The target is a cyanobacterial protein from the group of polyketide synthase modules and related proteins, possibly a single domain of it.

Target sequence: MNASEQAKGLEITSKIASIVNLFKQYFPDGKADLKPWHNDPDTINLVDPDSIDIAFHFPGWSRKIQSRSILLQIRFHQDLVDNKQRLIGIETAGFNHTGEVWRLSTVDNWQLEGRCLPTEEITNKLKEFCRDIFQLF

Starting binder: QNRNLFYLFFFITLHRALIEYLVERKGMSREEAQAFMIKILRNPELSKKLFQFFQQALTLFQEADDEDEEEIKEKLFRLFEEFLKENQ

In silico complex, binder last:
């Protein structure tokens, strides 16, 4: 779900703000989009209600990043017994005009898969970014 | 929804300002300052205290005009310094 919709309360709002600043430090040209989903009837069932979703848009297509946008998804599981949310994992996905190009998933053994992959330098930055997010939660 | 976006942009701005304070006035690298922020935000008691100082900063931004920009920055830095002293 959009980070703007998940930012209910001070703790989560501050953590989302920190995540945006962390991404900017790793990728200075990326601009945060706190509302990547439009929630129209055709797409609303594709949105995970238990995630925090932030897109980052670059000024142009990057050969090193192999995308124009990166979607960050921080996935949680709500424990029905104690009603607590637990971090399951983090995914980052690269997009261009054809859709998703690559995906790095921490829940899938930190695997990077796709048609065209970012450079090793960019991949390492993405992994460091994900490690920092785990430290916040 | 516009309220949530306002608070998110405000908090993004304040977190960036605190990073700049840590780099400029405390001699940290940007990496050290980010690690320090993570430590604060994962600690519920420190995170609550940091938010209390952010509430004071919100009042400063609501009352400020563009001519007071350097004064507002200095007031924010004093608030950050007080926060750090109280939690050492």
């Amino acid at each position: 779900m959009n980070a703007s919709e998940q930012a209910k309360g001070l703790e989560i709002t501050s953590k989302i703000a920190s995540i945006v600043n962390l991404f900017k430090q790793y990728f200075p040209d990326g601009k945060a989009d706190l509302k990547p989903w439009h929630n129209d009837p055709d797409t609303i069932n594709l949105v995970d209600p238990d995630s925090i979703d932030i897109a980052f848009h670059f000024p142009g297509w990057s050969r090193k990043i192999q995308s124009r946008s990166i979607l960050l998804q921080i996935r949680f599981h709500q424990d029905l017994v104690d009603n607590k949310q637990r971090l399951i994992g983090i995914e980052t996905a690269g997009f261009n005009h054809t859709g998703e190009v690559w995906r790095l998933s921490t829940v899938d053994n930190w695997q990077l898969e796709g048609r065209c992959l970012p450079t090793e330098e960019i991949t390492n930055k993405l992994k460091e970014f994900c490690r920092d997010i785990f430290q916040l939660f | 929804q516009n309220r949530n976006l306002f608070y998110l942009f405000f908090f993004i701005t304040l977190h960036r300002a605190l990073i700049e304070y840590l780099v400029e006035r405390k001699g940290m690298s940007r990496e050290e300052a980010q690690a320090f922020m993570i430590k604060i935000l994962r600690n519920p008691e420190l995170s609550k205290k940091l938010f209390q100082f952010f509430q004071q900063a919100l009042t400063l931004f609501q009352e400020a005009d563009d001519e007071d920009e350097e004064e507002i920055k200095e007031k924010l830095f004093r608030l950050f310094e007080e926060f750090l002293k109280e939690n050492q």

Every structure and outcome here comes from computer prediction, and none has been confirmed by experiment.

The first variant edits the binder with H15S, Q34N and F51A. H15 lies against target S14, A17 and S18, Q34 meets target L22 and hydrogen-bonds to Q25, and F51 rests on target L10. Predicted binding is much stronger, and this becomes the current lead. S15 only grazes the target, N34 keeps the hydrogen bond, and binder Q55 joins A51 at target L10. Smaller side chains may let the helices settle closer, though no single edit can take the credit.

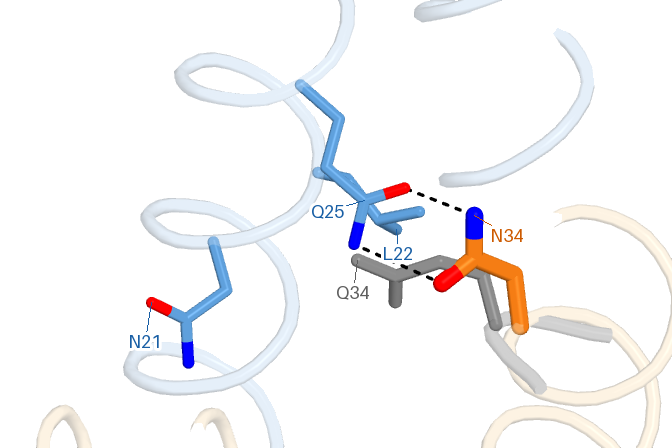
Binder edit Q34N beside target N21, L22 and Q25, with the old side chain gray, the new one orange and target residues blue. Here and below, any dashes link polar atoms that lie close in one sampled model; the discussion ignores those that don't recur across predictions.

Next come S47I and Q55D in the binder's third helix, where S47 touches target E11 and Q55 touches target L10. Predicted binding is weaker. I47 reaches both target residues, but D55 loses contact, and binder N4 gives up a hydrogen bond to target S4. A short, charged aspartate is probably a poor neighbor for leucine.

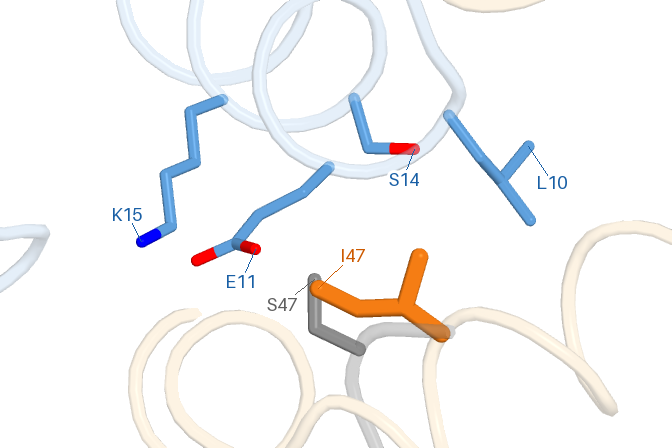
S47I with target L10, E11, S14 and K15.

F9M, R16M and R42K replace a ring resting on target L34 and two arginines: R16 hydrogen-bonds to target N21, and R42 to the backbone of target Q135 and F137. The result is weaker predicted binding. All three replacements merely brush their partners. The lost hydrogen bonds are a plausible cause, since methionine has no comparable donor and lysine has less reach than arginine.

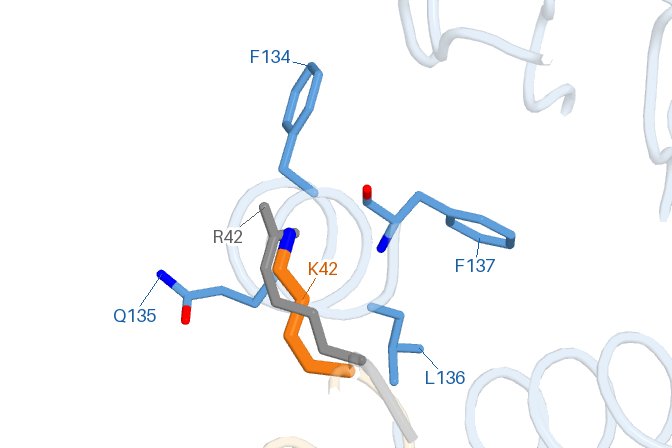
R42K with target F134, Q135, L136 and F137.

L5F is paired with R42A. Binder L5 sits against target S4 and L34, while R42 bonds to the backbone at the target's C-terminus. Predicted binding weakens. F5 extends to target K35, binder F9 loses target L34, and A42 cannot make arginine's bonds. Either crowding or those missing bonds could be responsible.

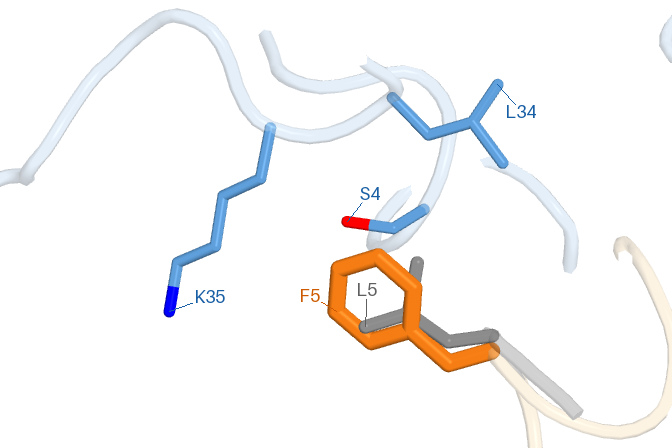
L5F with target S4, L34 and K35.

The following variant carries I12M, S15Y and I38H. Binder I12 covers target A17 and V20, S15 skims target S18 and N21, and I38 lies against target D132, Q135 and L136. Predicted binding is far weaker, and the binder cannot be placed reliably. Tyrosine may be too large for position 15, but two hydrophobic contact residues change along with it.

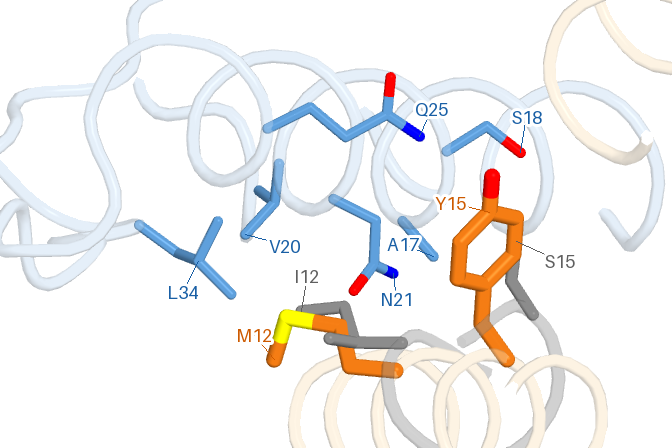
I12M and S15Y with target A17, S18, V20, N21, Q25 and L34.

L5F returns, now with L8M. Binder L5 touches target S4 and L34, and L8 nestles among target S4, A7, T13, I16 and L34. This pair makes predicted binding much weaker. M8 keeps most of those neighbors, but both F5 and binder F9 lose target L34. F9 does so in both L5F variants, suggesting that a ring at position 5 disturbs this hydrophobic cluster.

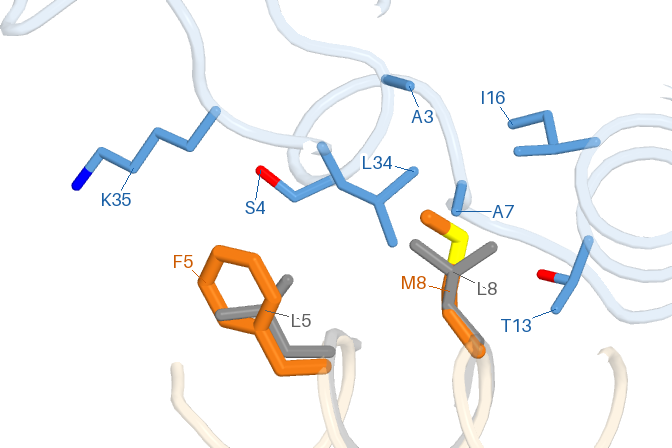
L8M and L5F with target A3, S4, A7, T13, I16, L34 and K35.

I38S, L41T and A51V alter the binder's second and third helices. I38 and L41 share target L136, L41 also meets target S14 and K15, and A51 faces target L10. Predicted binding becomes far weaker, with no dependable arrangement of the complex. Small polar side chains at 38 and 41 would plausibly strip the hydrophobic cover from target L136.

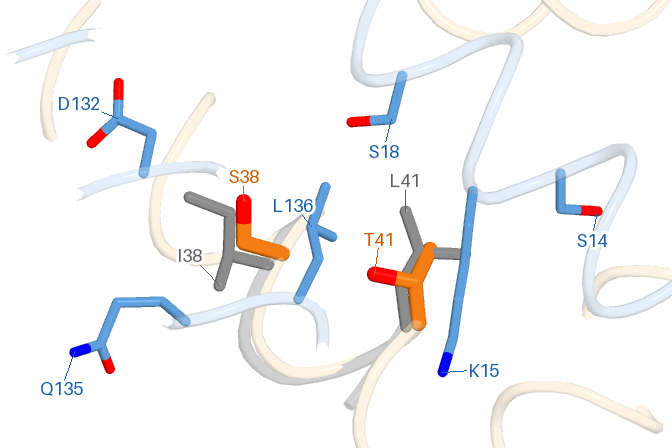
L41T and I38S, overlaid on the current lead's pose, with target S14, K15, S18, D132, Q135 and L136.

N4Q and F11V both fall in the binder's first helix. N4 hydrogen-bonds to the backbone of target S4, and F11 lies across target L10, T13 and S14. Predicted binding is stronger, so both edits join the current lead. Q4 bonds to the backbone of target S4 and A7 and touches K8. V11 sits on target T13 and A17, while binder Y7 gains target L10 and T13, and binder L8 shifts toward target A17. Glutamine's reach and the room freed by valine may both help.

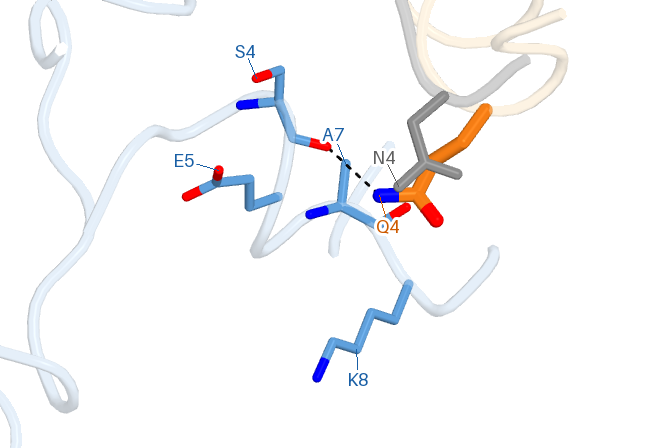
N4Q with target S4, E5, A7 and K8.

L5E and F53D introduce acids into the binder. L5 touches target L34, whereas F53 has no lasting contact with the target. Predicted binding is much weaker. E5 forms a salt bridge with target K35 but leaves L34. An exposed ion pair may not repay lost hydrophobic contact, and D53 could also unsettle the binder's own fold.

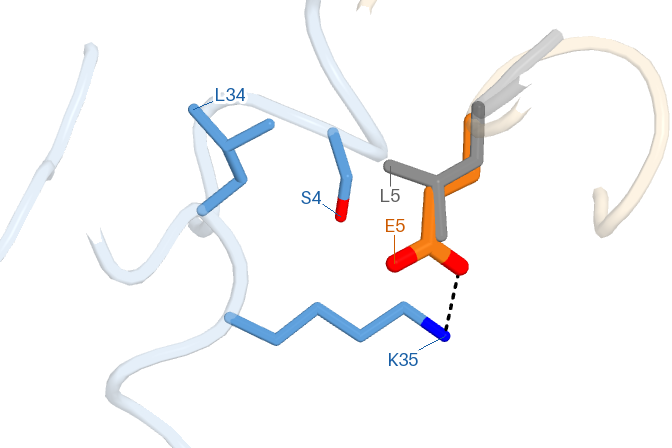
L5E with target S4, L34 and K35.

Another variant combines I12A with R42K. Binder I12 covers target A17 and V20, and in the current lead R42 only brushes target F134 through F137. Much weaker predicted binding follows. A12 retains the backbone hydrogen bond to target N21, which needs no particular side chain, but falls short of V20 and probably leaves a gap. K42 grazes only target Q135.

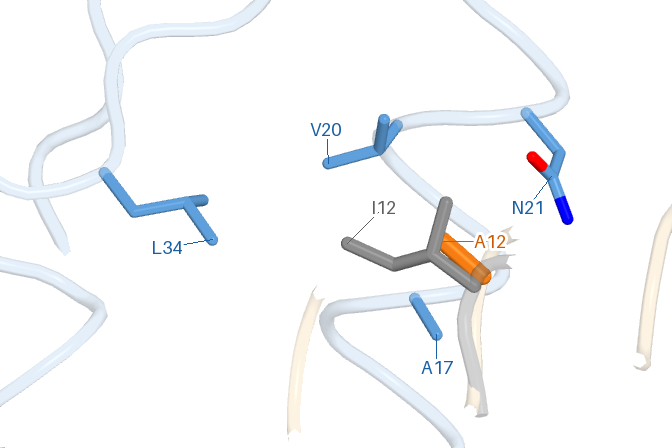
I12A with target A17, V20, N21 and L34.

T13E, F54Q and Q55R are tried together. Binder T13 makes no regular target contact, F54 skims target S14, and Q55 rests on target L10. Predicted binding comes out far weaker. Q54 gains a hydrogen bond to S14, R55 hardly reaches L10, and E13 stays clear of the target. The new bond may not make up for removing a ring that could support the binder's core.

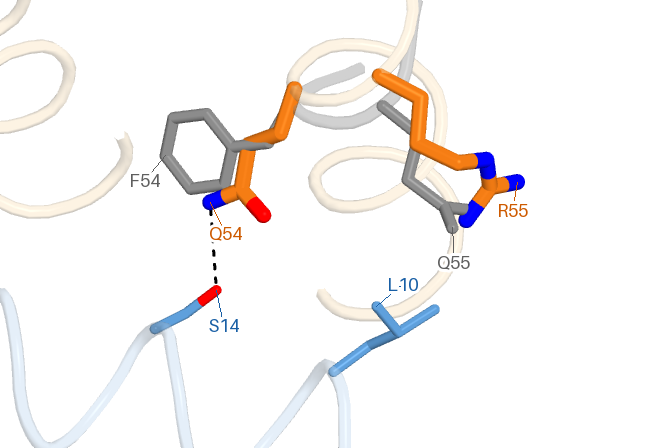
F54Q and Q55R with target L10 and S14.

Q55R is then paired with F9E, changing binder residues that touch target L10 and L34, respectively. Predicted binding is about the same, and the current lead stays. R55 keeps L10, while E9 nearly loses L34, which binder I12 now reaches. Both positions seem tolerant, although opposing effects could be cancelling.

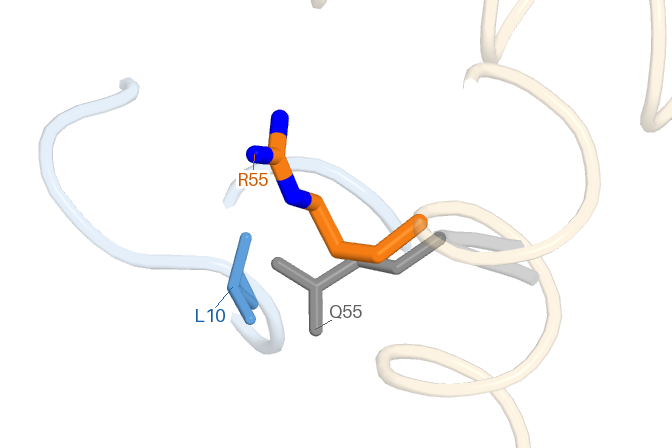
Q55R with target L10.

F54Q and Q55R reappear with E69A. Binder F54 grazes target S14, Q55 meets target L10, and E69 lies outside the interface. Here predicted binding is weaker. Again Q54 bonds to S14 and R55 slips from L10. Since Q55R is tolerated alongside F9E, suspicion falls on F54Q. The larger loss with T13E hints that this edit has its own cost, though E69A could instead be softening the loss here.

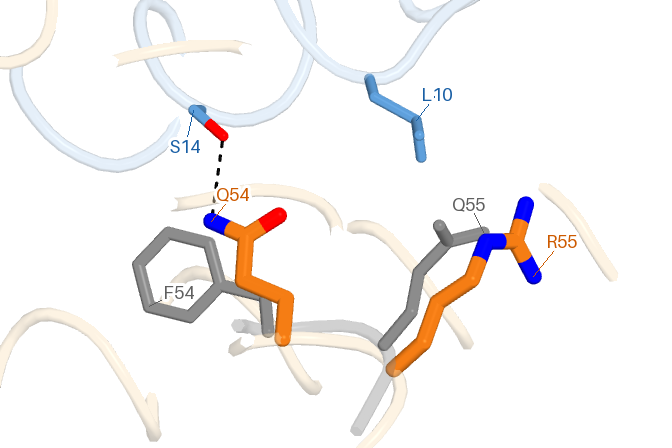
F54Q and Q55R with target L10 and S14.

R42E and A51V change a binder arginine loosely touching the target's C-terminus and an alanine against target L10. Predicted binding is weaker by a large margin. V51 keeps L10, E42 grazes only target Q135, and distant binder Q4 loses its bond to target S4. Glutamate may be repelled by the target's terminal carboxylate, or the branched valine may nudge the binder out of position.

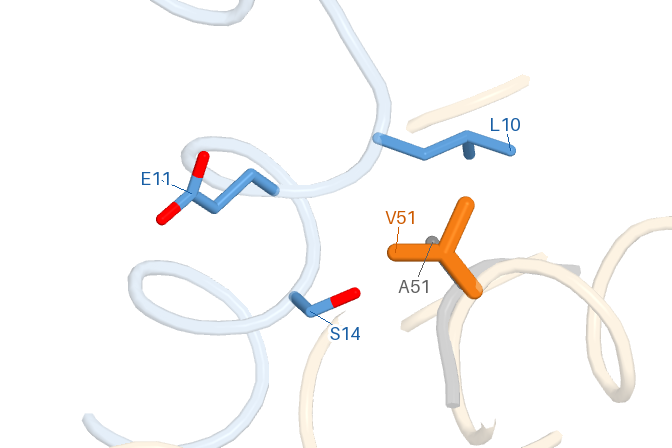
A51V with target L10, E11 and S14.

In the variant with F36A, K49G and Q55R, only binder Q55 starts with a regular contact, on target L10. Predicted binding is far weaker, and no trustworthy placement emerges. Interface contacts do not explain this. Removing a large hydrophobic side chain and putting glycine in a helix could destabilize the binder itself.

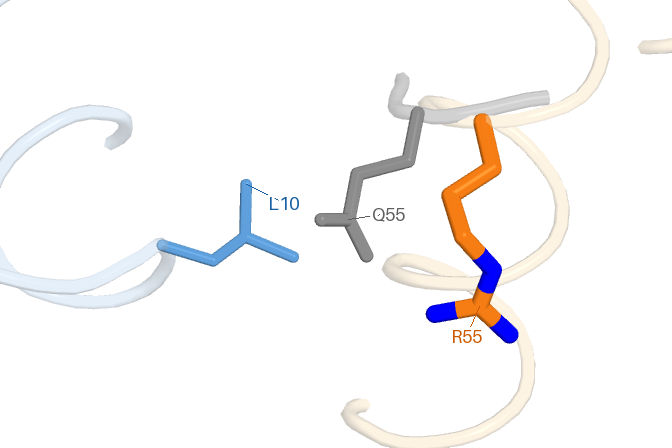
Q55R with target L10.

I38R comes with Q55N. Binder I38 lies against target D132, Q135 and L136, and Q55 against target L10. The variant has much weaker predicted binding. R38 hydrogen-bonds to Q135 and keeps L136 but loses D132, while the shorter N55 scarcely reaches L10. As with histidine and serine, a polar group at 38 seems a poor substitute for compact hydrophobic bulk.

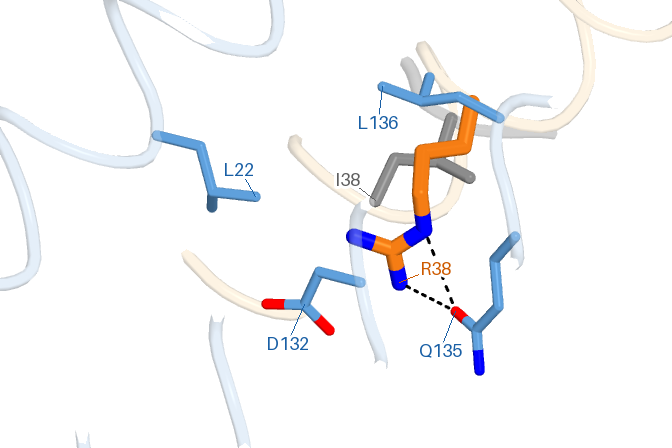
I38R with target L22, D132, Q135 and L136.

Y7R and S47Y replace a binder ring lying on target L10 and T13 and a serine beside target E11. Predicted binding is again far weaker. R7 keeps only L10. Y47 still touches E11, but binder K48 loses that residue and Q55 loses target L10. Bulk at 47 may push the third helix away, and arginine may cover T13 less well than a ring.

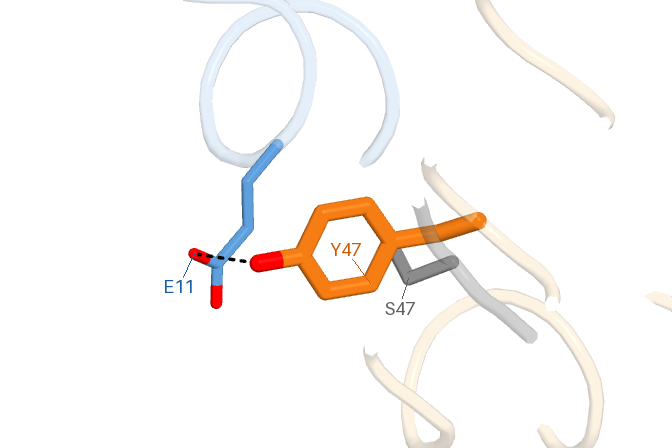
S47Y with target E11.

I12T, L41F and F54N change binder residues that respectively cover target A17 and V20, meet target S14 and L136, and skim target S14. Predicted binding is much weaker, and the binder's position is uncertain. Threonine and asparagine add polarity at hydrophobic sites, and phenylalanine may not fit leucine's space, but these effects cannot be separated.

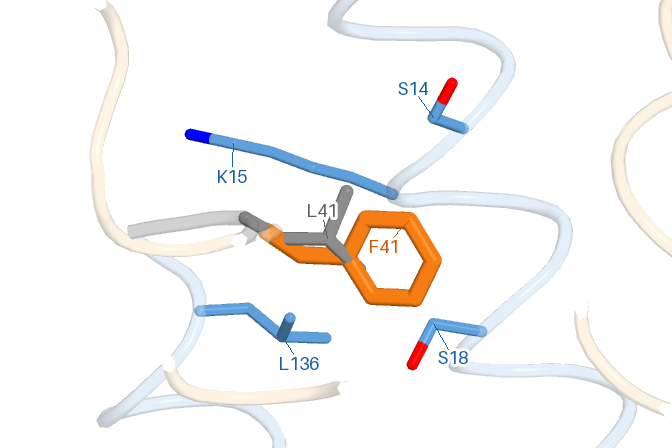
L41F, overlaid on the current lead's pose, with target S14, K15, S18 and L136.

The best design overall carries N4Q, F11V, H15S, Q34N and F51A. Its modelled interface is confident, and its predicted binding is much stronger than the starting binder's.

Final binder: QNRQLFYLFFVITLSRALIEYLVERKGMSREEANAFMIKILRNPELSKKLAQFFQQALTLFQEADDEDEEEIKEKLFRLFEEFLKENQ

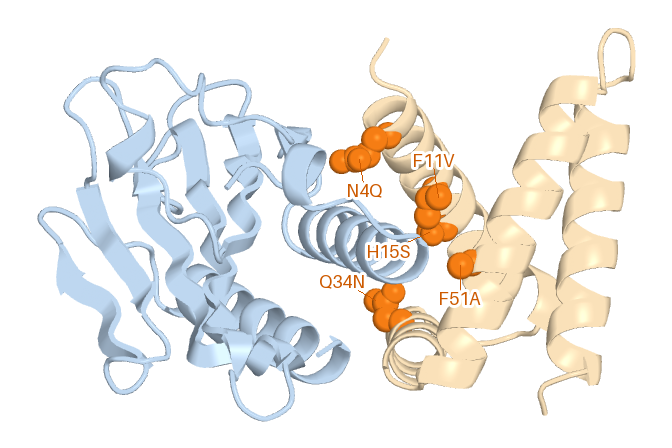
The whole final complex, with the target pale blue, the binder pale orange and side chains that differ from the start as orange spheres.

The predictions favor a binder whose first helix lays hydrophobic side chains along the target: L5 and L8 at target L34, Y7 at target L10 and T13, and I12 at target A17 and V20. On the second helix, aliphatic I38 and L41 cover target L136. Hydrogen bonds complete the fit, from binder Q4 to the target's N-terminal backbone, R16 to target N21 and N34 to target Q25. Small residues are favored at binder positions 11, 15, 47 and 51, as is keeping R42, Q55 and the rings at 36, 53 and 54.

Because the edits come in groups, these preferences remain inferences. The predictions argue against adding bulk in close quarters, weakening the binder's helices, and trading hydrophobic contact for an extra hydrogen bond or salt bridge.